Side-chain swaps in a minibinder against an Lcl C-terminal domain-containing protein

The starting design was a 71-residue minibinder that lay with its first strand, the following loop and its second helix against an Lcl C-terminal domain-containing protein from Alcaligenaceae. All structures and binding outcomes described here were computed predictions rather than measurements.

Target sequence: MQRLQGLQGLPPAARPHYQVGEYAAGQGGIFAGTILGDDGVTYGLIISEEQDIGRYRWGPDGELDLSEWDGLGNTNRLNNSDHPAAFQAARYEKDGHLDFYLPSRREMMVMLANVPKLFNENSWYWTSTPRSESYAWAVDFEHGNVSYNYRVNEFRVRPVRRFPL

Starting design: RKIKRPEMMESEDGKYTLRIYFEGEDDSEKYETNDPEDFEKLLKEALEYAKKNGQEDIAAALEKVIADLNK

Backbone model:
């Protein structure tokens, strides 16, 4: 359909507040894209500026009924010294934001799709999503793999926070 | 030469990986097998090495995976 003369000269649509990969001033880090939660809410995701806050084990064995998408809820359930990956992610603070957490499997898939080059390519990163009693999901940014790994491994942790859109 | 950390992996295609990083070194030593008995032998060798160097936290992690393989 041809553009009509009356439509020319309209200002461009208001740009999104943040572009993927852009440091989001005042939000505590880098905008990594969006996720539609199982609660029906679309969230923007902010990852820490640091590529990681260190390496930590996931935790002890045990059956855990945690979420594939809701890393905040998972982290709140794991927020104790027995689960150092989640524990440390929950203590990350930037720009006055205290609501950082260990991303879920699905949240990490968004980051893998949108901002893989912002991660250390020679390392595994933990997610907050468990797998059976002895594993948890992790992401290998070198090969782009999402796989489960033994919880005793000390993998990198990169905190994320979310805000409703 | 002290172990910095082991990484122990099992892939869905049946491959087991033991990767060992050493203190003061940039590279790692990687050992792969698709035989769980070979993987257990690799883990036991690393365990004995860690024990001989007094690295009790590393030894505990290796023992945990060995125990998990025998469940």
């Amino acid at each position: 359909m041809q553009r009509l003369q009356g439509l020319q000269g309209l200002p461009p649509a208001a740009r999104p507040h943040y572009q993927v990969g852009e440091y989001a001033a005042g939000q505590g880090g880098i905008f990594a894209g969006t996720i539609l939660g199982d609660d029906g809410v679309t969230y923007g995701l902010i990852i820490s500026e640091e590529q990681d806050i260190g390496r930590y084990r996931w935790g002890p064995d045990g059956e855990l009924d945690l979420s594939e998408w809701d890393g905040l809820g998972n982290t709140n359930r794991l927020n104790n010294s027995d689960h150092p990956a989640a524990f440390q992610a929950a203590r990350y603070e930037k720009d006055g934001h205290l609501d950082f957490y260990l991303p879920s499997r699905r949240e990490m898939m968004v980051m893998l799709a949108n901002v893989p080059k912002l991660f250390n390519e020679n390392s595994w990163y933990w997610t907050s999503t468990p797998r059976s009693e002895s594993y948890a999901w992790a992401v290998d940014f070198e090969h782009g793999n999402v796989s489960y790994n033994y919880r005793v491994n000390e993998f990198r942790v990169r905190p994320v926070r979310r805000f409703p859109l | 030469r002290k172990i910095k950390r082991p990484e122990m992996m099992e892939s869905e295609d049946g491959k087991y990986t033991l990767r060992i990083y050493f203190e003061g070194e940039d590279d790692s030593e990687k050992y792969e097998t698709n035989d769980p008995e070979d993987f257990e032998k690799l883990l036991k060798e690393a365990l004995e090495y860690a024990k001989k160097n007094g690295q009790e936290d590393i030894a505990a992690a290796l023992e945990k995976v060995i125990a998990d393989l025998n469940k």

On the binder's first strand, R5 and E7 both met target R55, the former bringing a like charge close and the latter forming a salt bridge. E7 also rested on target F155, M8 made a backbone hydrogen bond to target N153, and M9 lay against target W124. In the loop, E10 hydrogen-bonded to target Y135 and E12 leaned on target Y148. From the second helix, A61 and K64 touched target V152 and V65 met target Y150. K64 and the terminal K71 formed salt bridges with target D61, which also had the binder's like-charged D68 nearby.

Each mutant was built on, and compared with, the best design up to that point, termed the template. Residues belong to the binder unless assigned to the target.

1. E12H+A61P left the binder's predicted hold on the target tighter than that of the starting design. In the loop, H12 only grazed target Y148, against which E12 had packed, while in the second helix P61 kept alanine's contact with target V152. These contacts did not explain the gain, and neither swap could be credited alone. Both were carried forward in the new template.

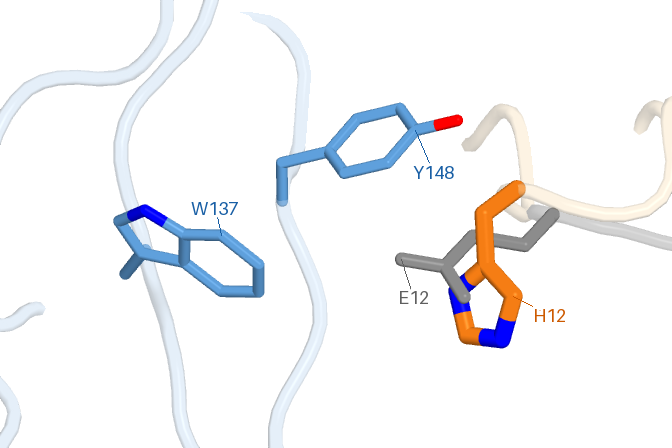
E12H beside target W137 and Y148, with the old side chain in gray, the new one in orange and target residues in blue. Here and below, any dashes link polar atoms that lie close in one sampled model; a bond that most other predictions lack is treated as absent in the text.

2. The E7Q swap compromised predicted affinity for the target. Glutamine still rested on target F155 from the first strand, but the salt bridge with target R55 was gone. Because glutamine is close to glutamate in size and shape, the missing negative charge was the likely cause. The template kept E7.

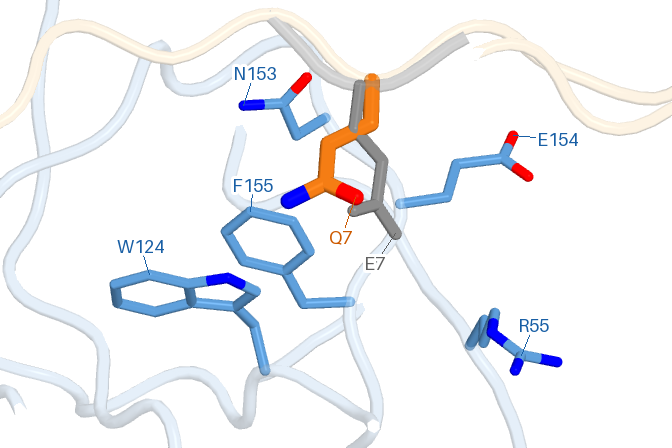
E7Q with target R55, W124 and F155 among the surrounding residues.

3. When M9L was introduced into the template, modelled binding held steady. Leucine preserved the strand's contact with target W124 and added one with target N149, while K71 lost its salt bridge to target D61. Another nonpolar side chain of similar size apparently served about as well against the tryptophan, and the swap was not adopted.

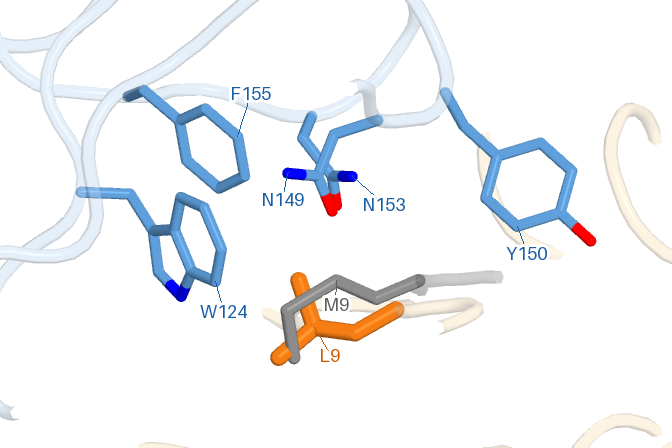
M9L and its target neighbours, including W124, N149 and F155.

4. Binding was next computed for E7R+E10K, and the result was a large loss relative to the template. The mutant could not be placed reliably on the target, so its contacts were unknown. E7 had paired with target R55, and E10 had hydrogen-bonded to target Y135 and Y150. Reversing the charge at position 7 may have turned attraction into repulsion, although the effects of the swaps could not be separated. Neither was kept.

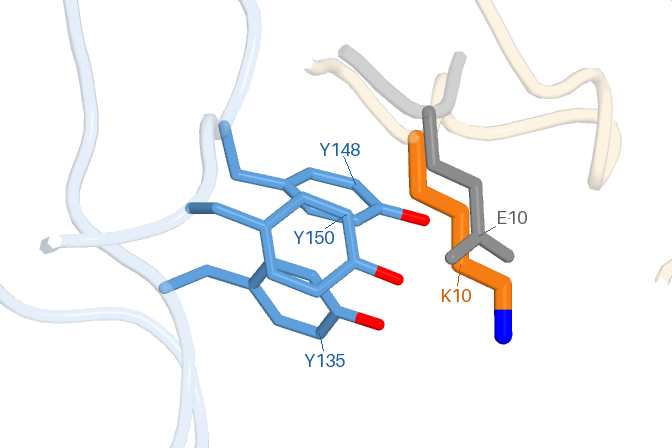
E10K near target Y135, Y148 and Y150.

5. The M8F mutant registered as level with the template in predicted affinity. Phenylalanine retained the backbone hydrogen bond to target N153 and laid its ring against target Y150 and V152, while M9 gained contact with target F155. This strand position thus seemed to have room for an aromatic ring, but the added packing brought no clear benefit, and M8 stayed.

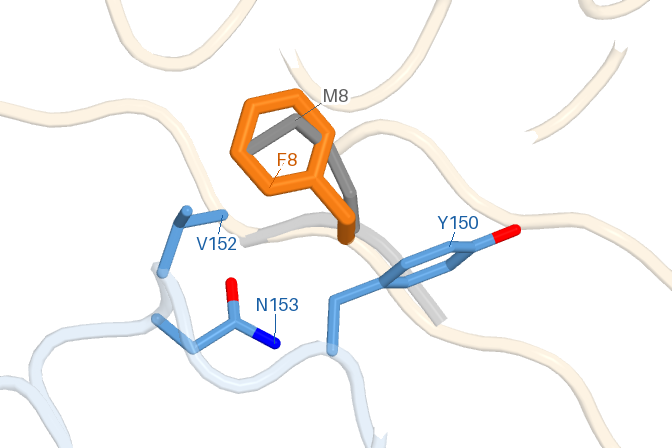
M8F alongside target Y150, V152 and N153.

6. Within the binder, S11I+D68K decreased the expected affinity for the target. In the loop, I11 brushed target S147 and Y148, where serine had made no lasting contact. On the helix, K68 replaced a like-charge pairing with a salt bridge to target D61, and it both touched and hydrogen-bonded to target S134. However, K64 and K71 lost their own bridges to target D61. The new lysine may merely have displaced existing partners, though isoleucine could also have been responsible for the decline. The template was unchanged.

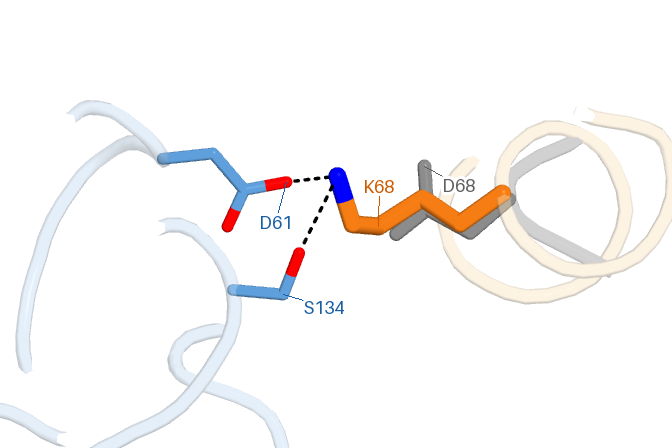
D68K with target D61 and S134.

7. V65W left the modelled hold on the target far looser than the template's. Valine had sat against target Y150 from the second helix, and with tryptophan no dependable bound arrangement emerged. The much larger indole ring probably could not fit between the helix and the target surface, and V65 was retained.

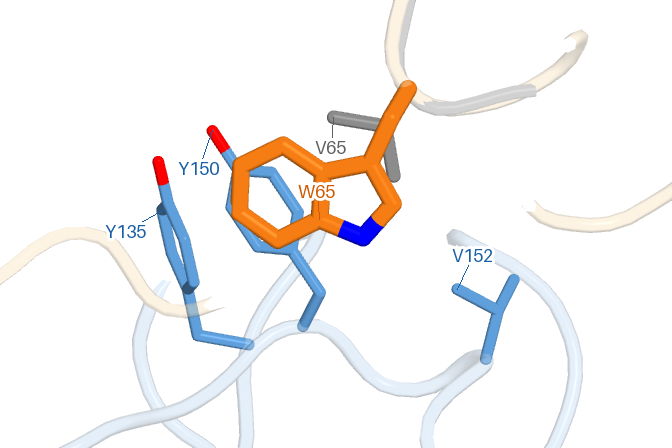
V65W laid onto the earlier design's pose, beside target Y135, Y150 and V152.

8. The M9H+N34S swaps largely spared predicted affinity, without improving it. Histidine stayed against target W124, formed a hydrogen bond to it and reached target F155. Loop position 34 had no persistent contact with the target as either residue. A polar ring therefore seemed acceptable among the aromatic neighbours of position 9, but neither swap was carried forward.

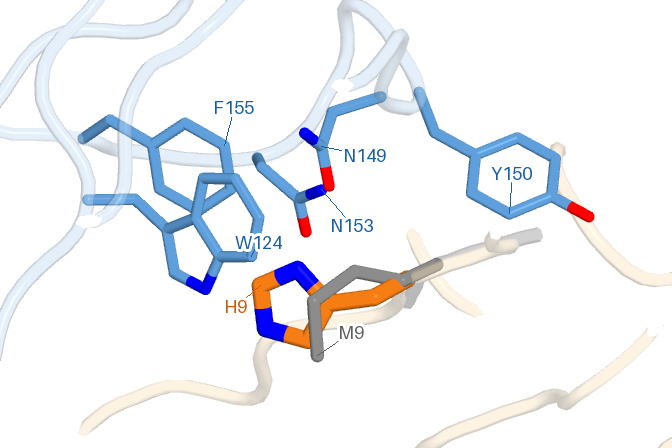
M9H amid target residues including W124 and F155.

9. When M8V was introduced, computed binding declined sharply. The binder no longer took up a well-defined position, so the fate of the backbone hydrogen bond to target N153 could not be read. Since phenylalanine had been tolerated here, nonpolar character alone appeared insufficient: valine may have been too short, or its branching next to the backbone awkward. The template kept M8.

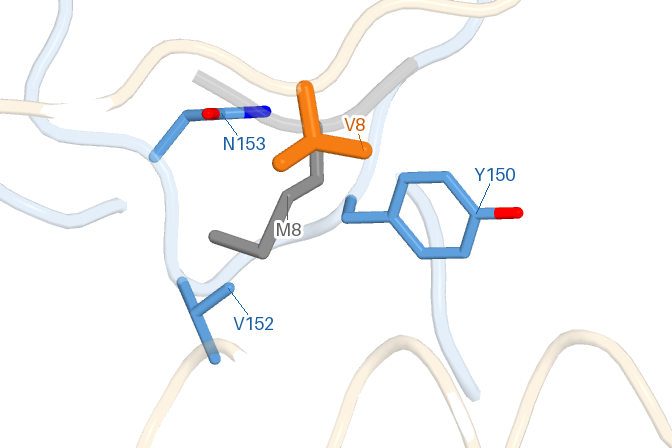
M8V shown with target Y150, V152 and N153.

10. For E10P, the binding prediction was a large gain over the template. Glutamate's hydrogen bonds to target Y135 and Y150 gave way to proline nestling against target Y135, Y148, N149 and Y150, and H12 acquired a hydrogen bond to the backbone of target Y148. This tyrosine-rich patch plausibly preferred a nonpolar partner to a carboxylate, which is costly to strip of water. E10P joined E12H+A61P in the template.

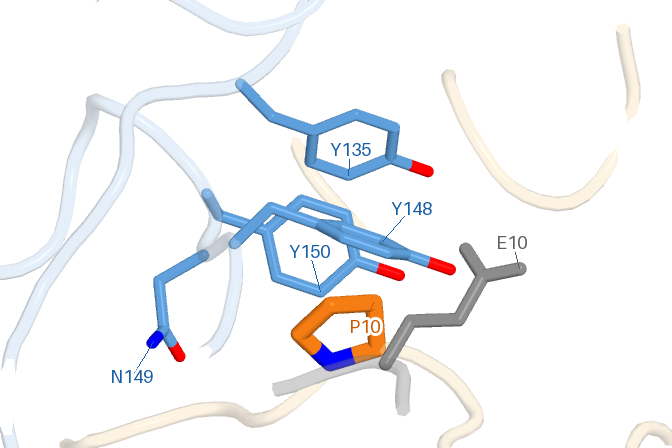
E10P against target Y135, Y148, N149 and Y150.

11. M8R+V65L came out far below the new template in predicted affinity. Both M8 and V65 had leaned on target Y150, from the strand and the helix respectively, and the mutant yielded no trustworthy complex. A charge at position 8, extra bulk at position 65, or both may have disturbed the fit around that tyrosine. Both swaps were discarded.

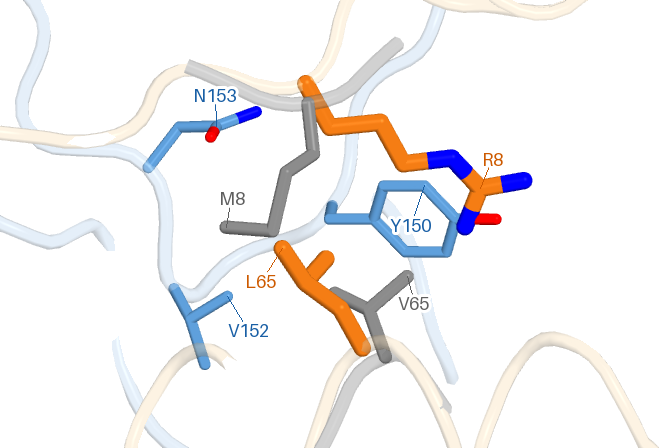
M8R+V65L superimposed on the earlier design's pose, with target Y150, V152 and N153.

12. Within the binder's loop, P10L did not appreciably alter modelled affinity. Leucine lay against target Y148 and made backbone hydrogen bonds to target S147 and N149. H12 exchanged its bond to the backbone of target Y148 for one to target N145, and M8 lost contact with target Y150. The parity suggested that the earlier gain owed more to replacing glutamate with a nonpolar residue than to proline's ring in particular. P10 remained in the template.

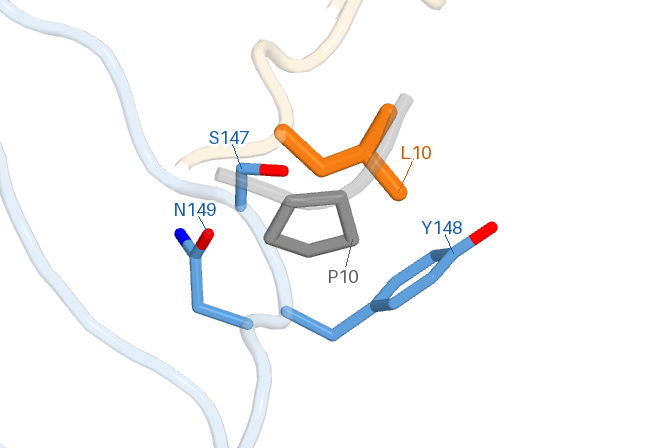
P10L with the old binder laid onto the new pose, near target S147, Y148 and N149.

13. R5A loosened the binder's predicted hold on the target. Arginine had lain against target R55 despite their like charges, whereas alanine made no stable contact from this strand position. Elsewhere, Y21 came to touch target R55 and hydrogen-bond to the backbone of target N122, while K71 lost its bridge to target D61. Arginine side chains can stack on one another, and such packing may have outweighed the repulsion. R5 was kept.

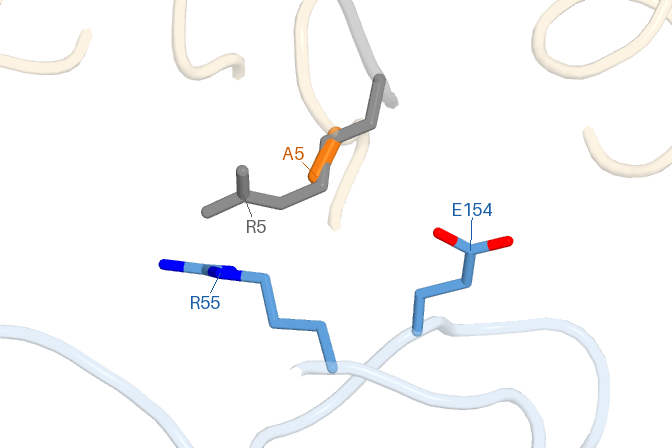
R5A next to target R55 and E154.

14. The R5L+L69I swaps severely compromised computed affinity. L5 settled against target E154 instead of target R55, and M8 lost its contact with target Y150. On the helix, position 69 only skimmed target Y150 before and after. The result was consistent with a useful role for R5, although a contribution from L69I could not be excluded, and the template stood.

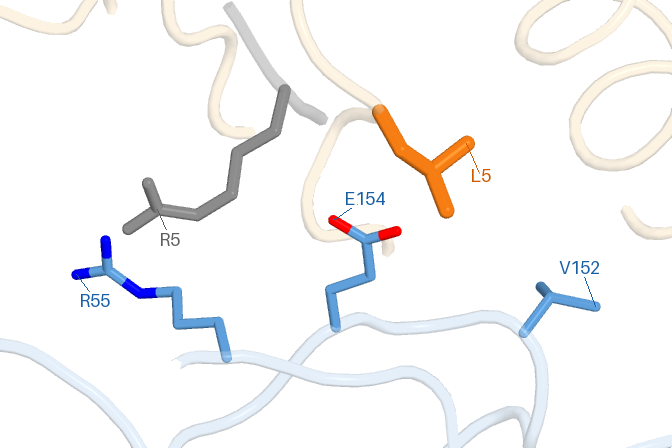
R5L among target R55, V152 and E154.

15. When M8R+P10R was introduced into the template, expected binding fell steeply. No credible placement was found for the mutant. M8 and P10 had both covered target Y150, with P10 extending across the neighbouring tyrosines, so long, charged side chains were probably a poor match for this surface. Neither swap was tested alone, and neither was adopted.

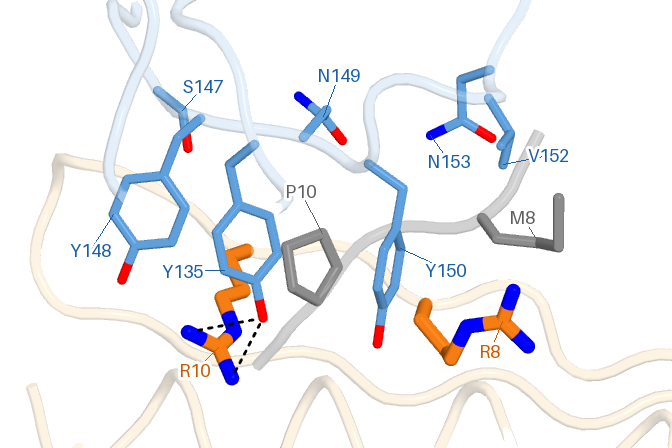
M8R+P10R with target residues including Y135, Y148, Y150 and N153.

16. Binding was then modelled for S11N, and the result was a gain over the template. Serine had made only glancing contact with target Y148, whereas N11 formed a backbone hydrogen bond to it. This bond, next to the one already made by H12, probably fastened the loop more securely to the target strand. S11N was carried forward.

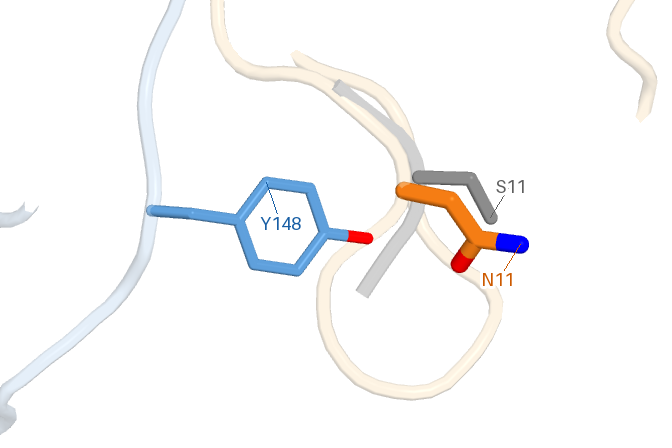
S11N beside target Y148.

17. P6E+E7Y registered a large drop in predicted affinity from the template. On the first strand, E6 gave up proline's faint contact with target N153. Y7 kept the contact with target F155 and both packed against and hydrogen-bonded to target W124, but M9 lost target F155 and K71 lost its bridge to target D61. E7 no longer showed a salt bridge to target R55 in this template, so the loss of that bridge could not be invoked. Tyrosine may have crowded M9, or removing proline may have altered the strand's shape. Neither swap was retained.

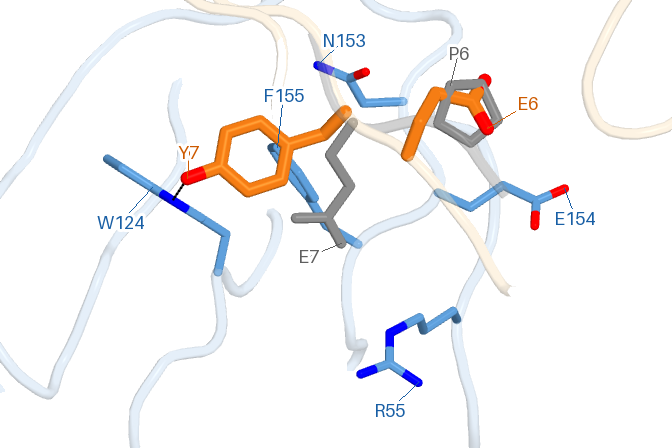
P6E+E7Y near target R55, W124, N153, E154 and F155.

The best design overall carried E10P+S11N+E12H+A61P. It was predicted to bind far better than the starting design, and its interface was modelled with confidence.

Final design: RKIKRPEMMPNHDGKYTLRIYFEGEDDSEKYETNDPEDFEKLLKEALEYAKKNGQEDIAAPLEKVIADLNK

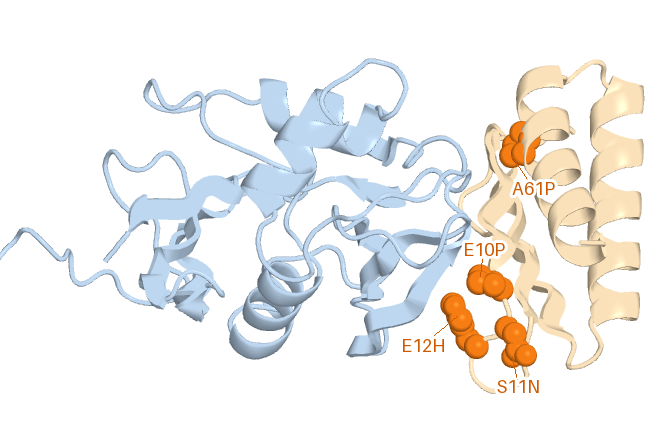
The whole final complex, with the target in pale blue, the binder in pale orange and the side chains that differ from the start as orange spheres.

Taken together, the predictions favored a binder that covered the target's exposed aromatic residues and secured its loop with hydrogen bonds. The clearest preference was for a nonpolar residue, proline or leucine, at position 10 beside the target's tyrosines, supported by asparagine at position 11 bonding to target Y148. Position 8 accepted methionine or phenylalanine near target Y150 and N153, while position 9 accepted methionine, leucine or histidine against target W124. H12 and P61 were favored as a pair, with their separate contributions unresolved.

Around this core, the predictions favored arginine at position 5 and glutamate at position 7 near target R55, and a compact valine at position 65 against target Y150. K64 and K71 bridged to target D61 in the best design, though neither was varied. The predictions argued against alanine at position 5, glutamine at 7, valine at 8 and tryptophan at 65. Positive charges at positions 7, 8 and 10 also appeared best avoided, although that evidence came only from paired swaps.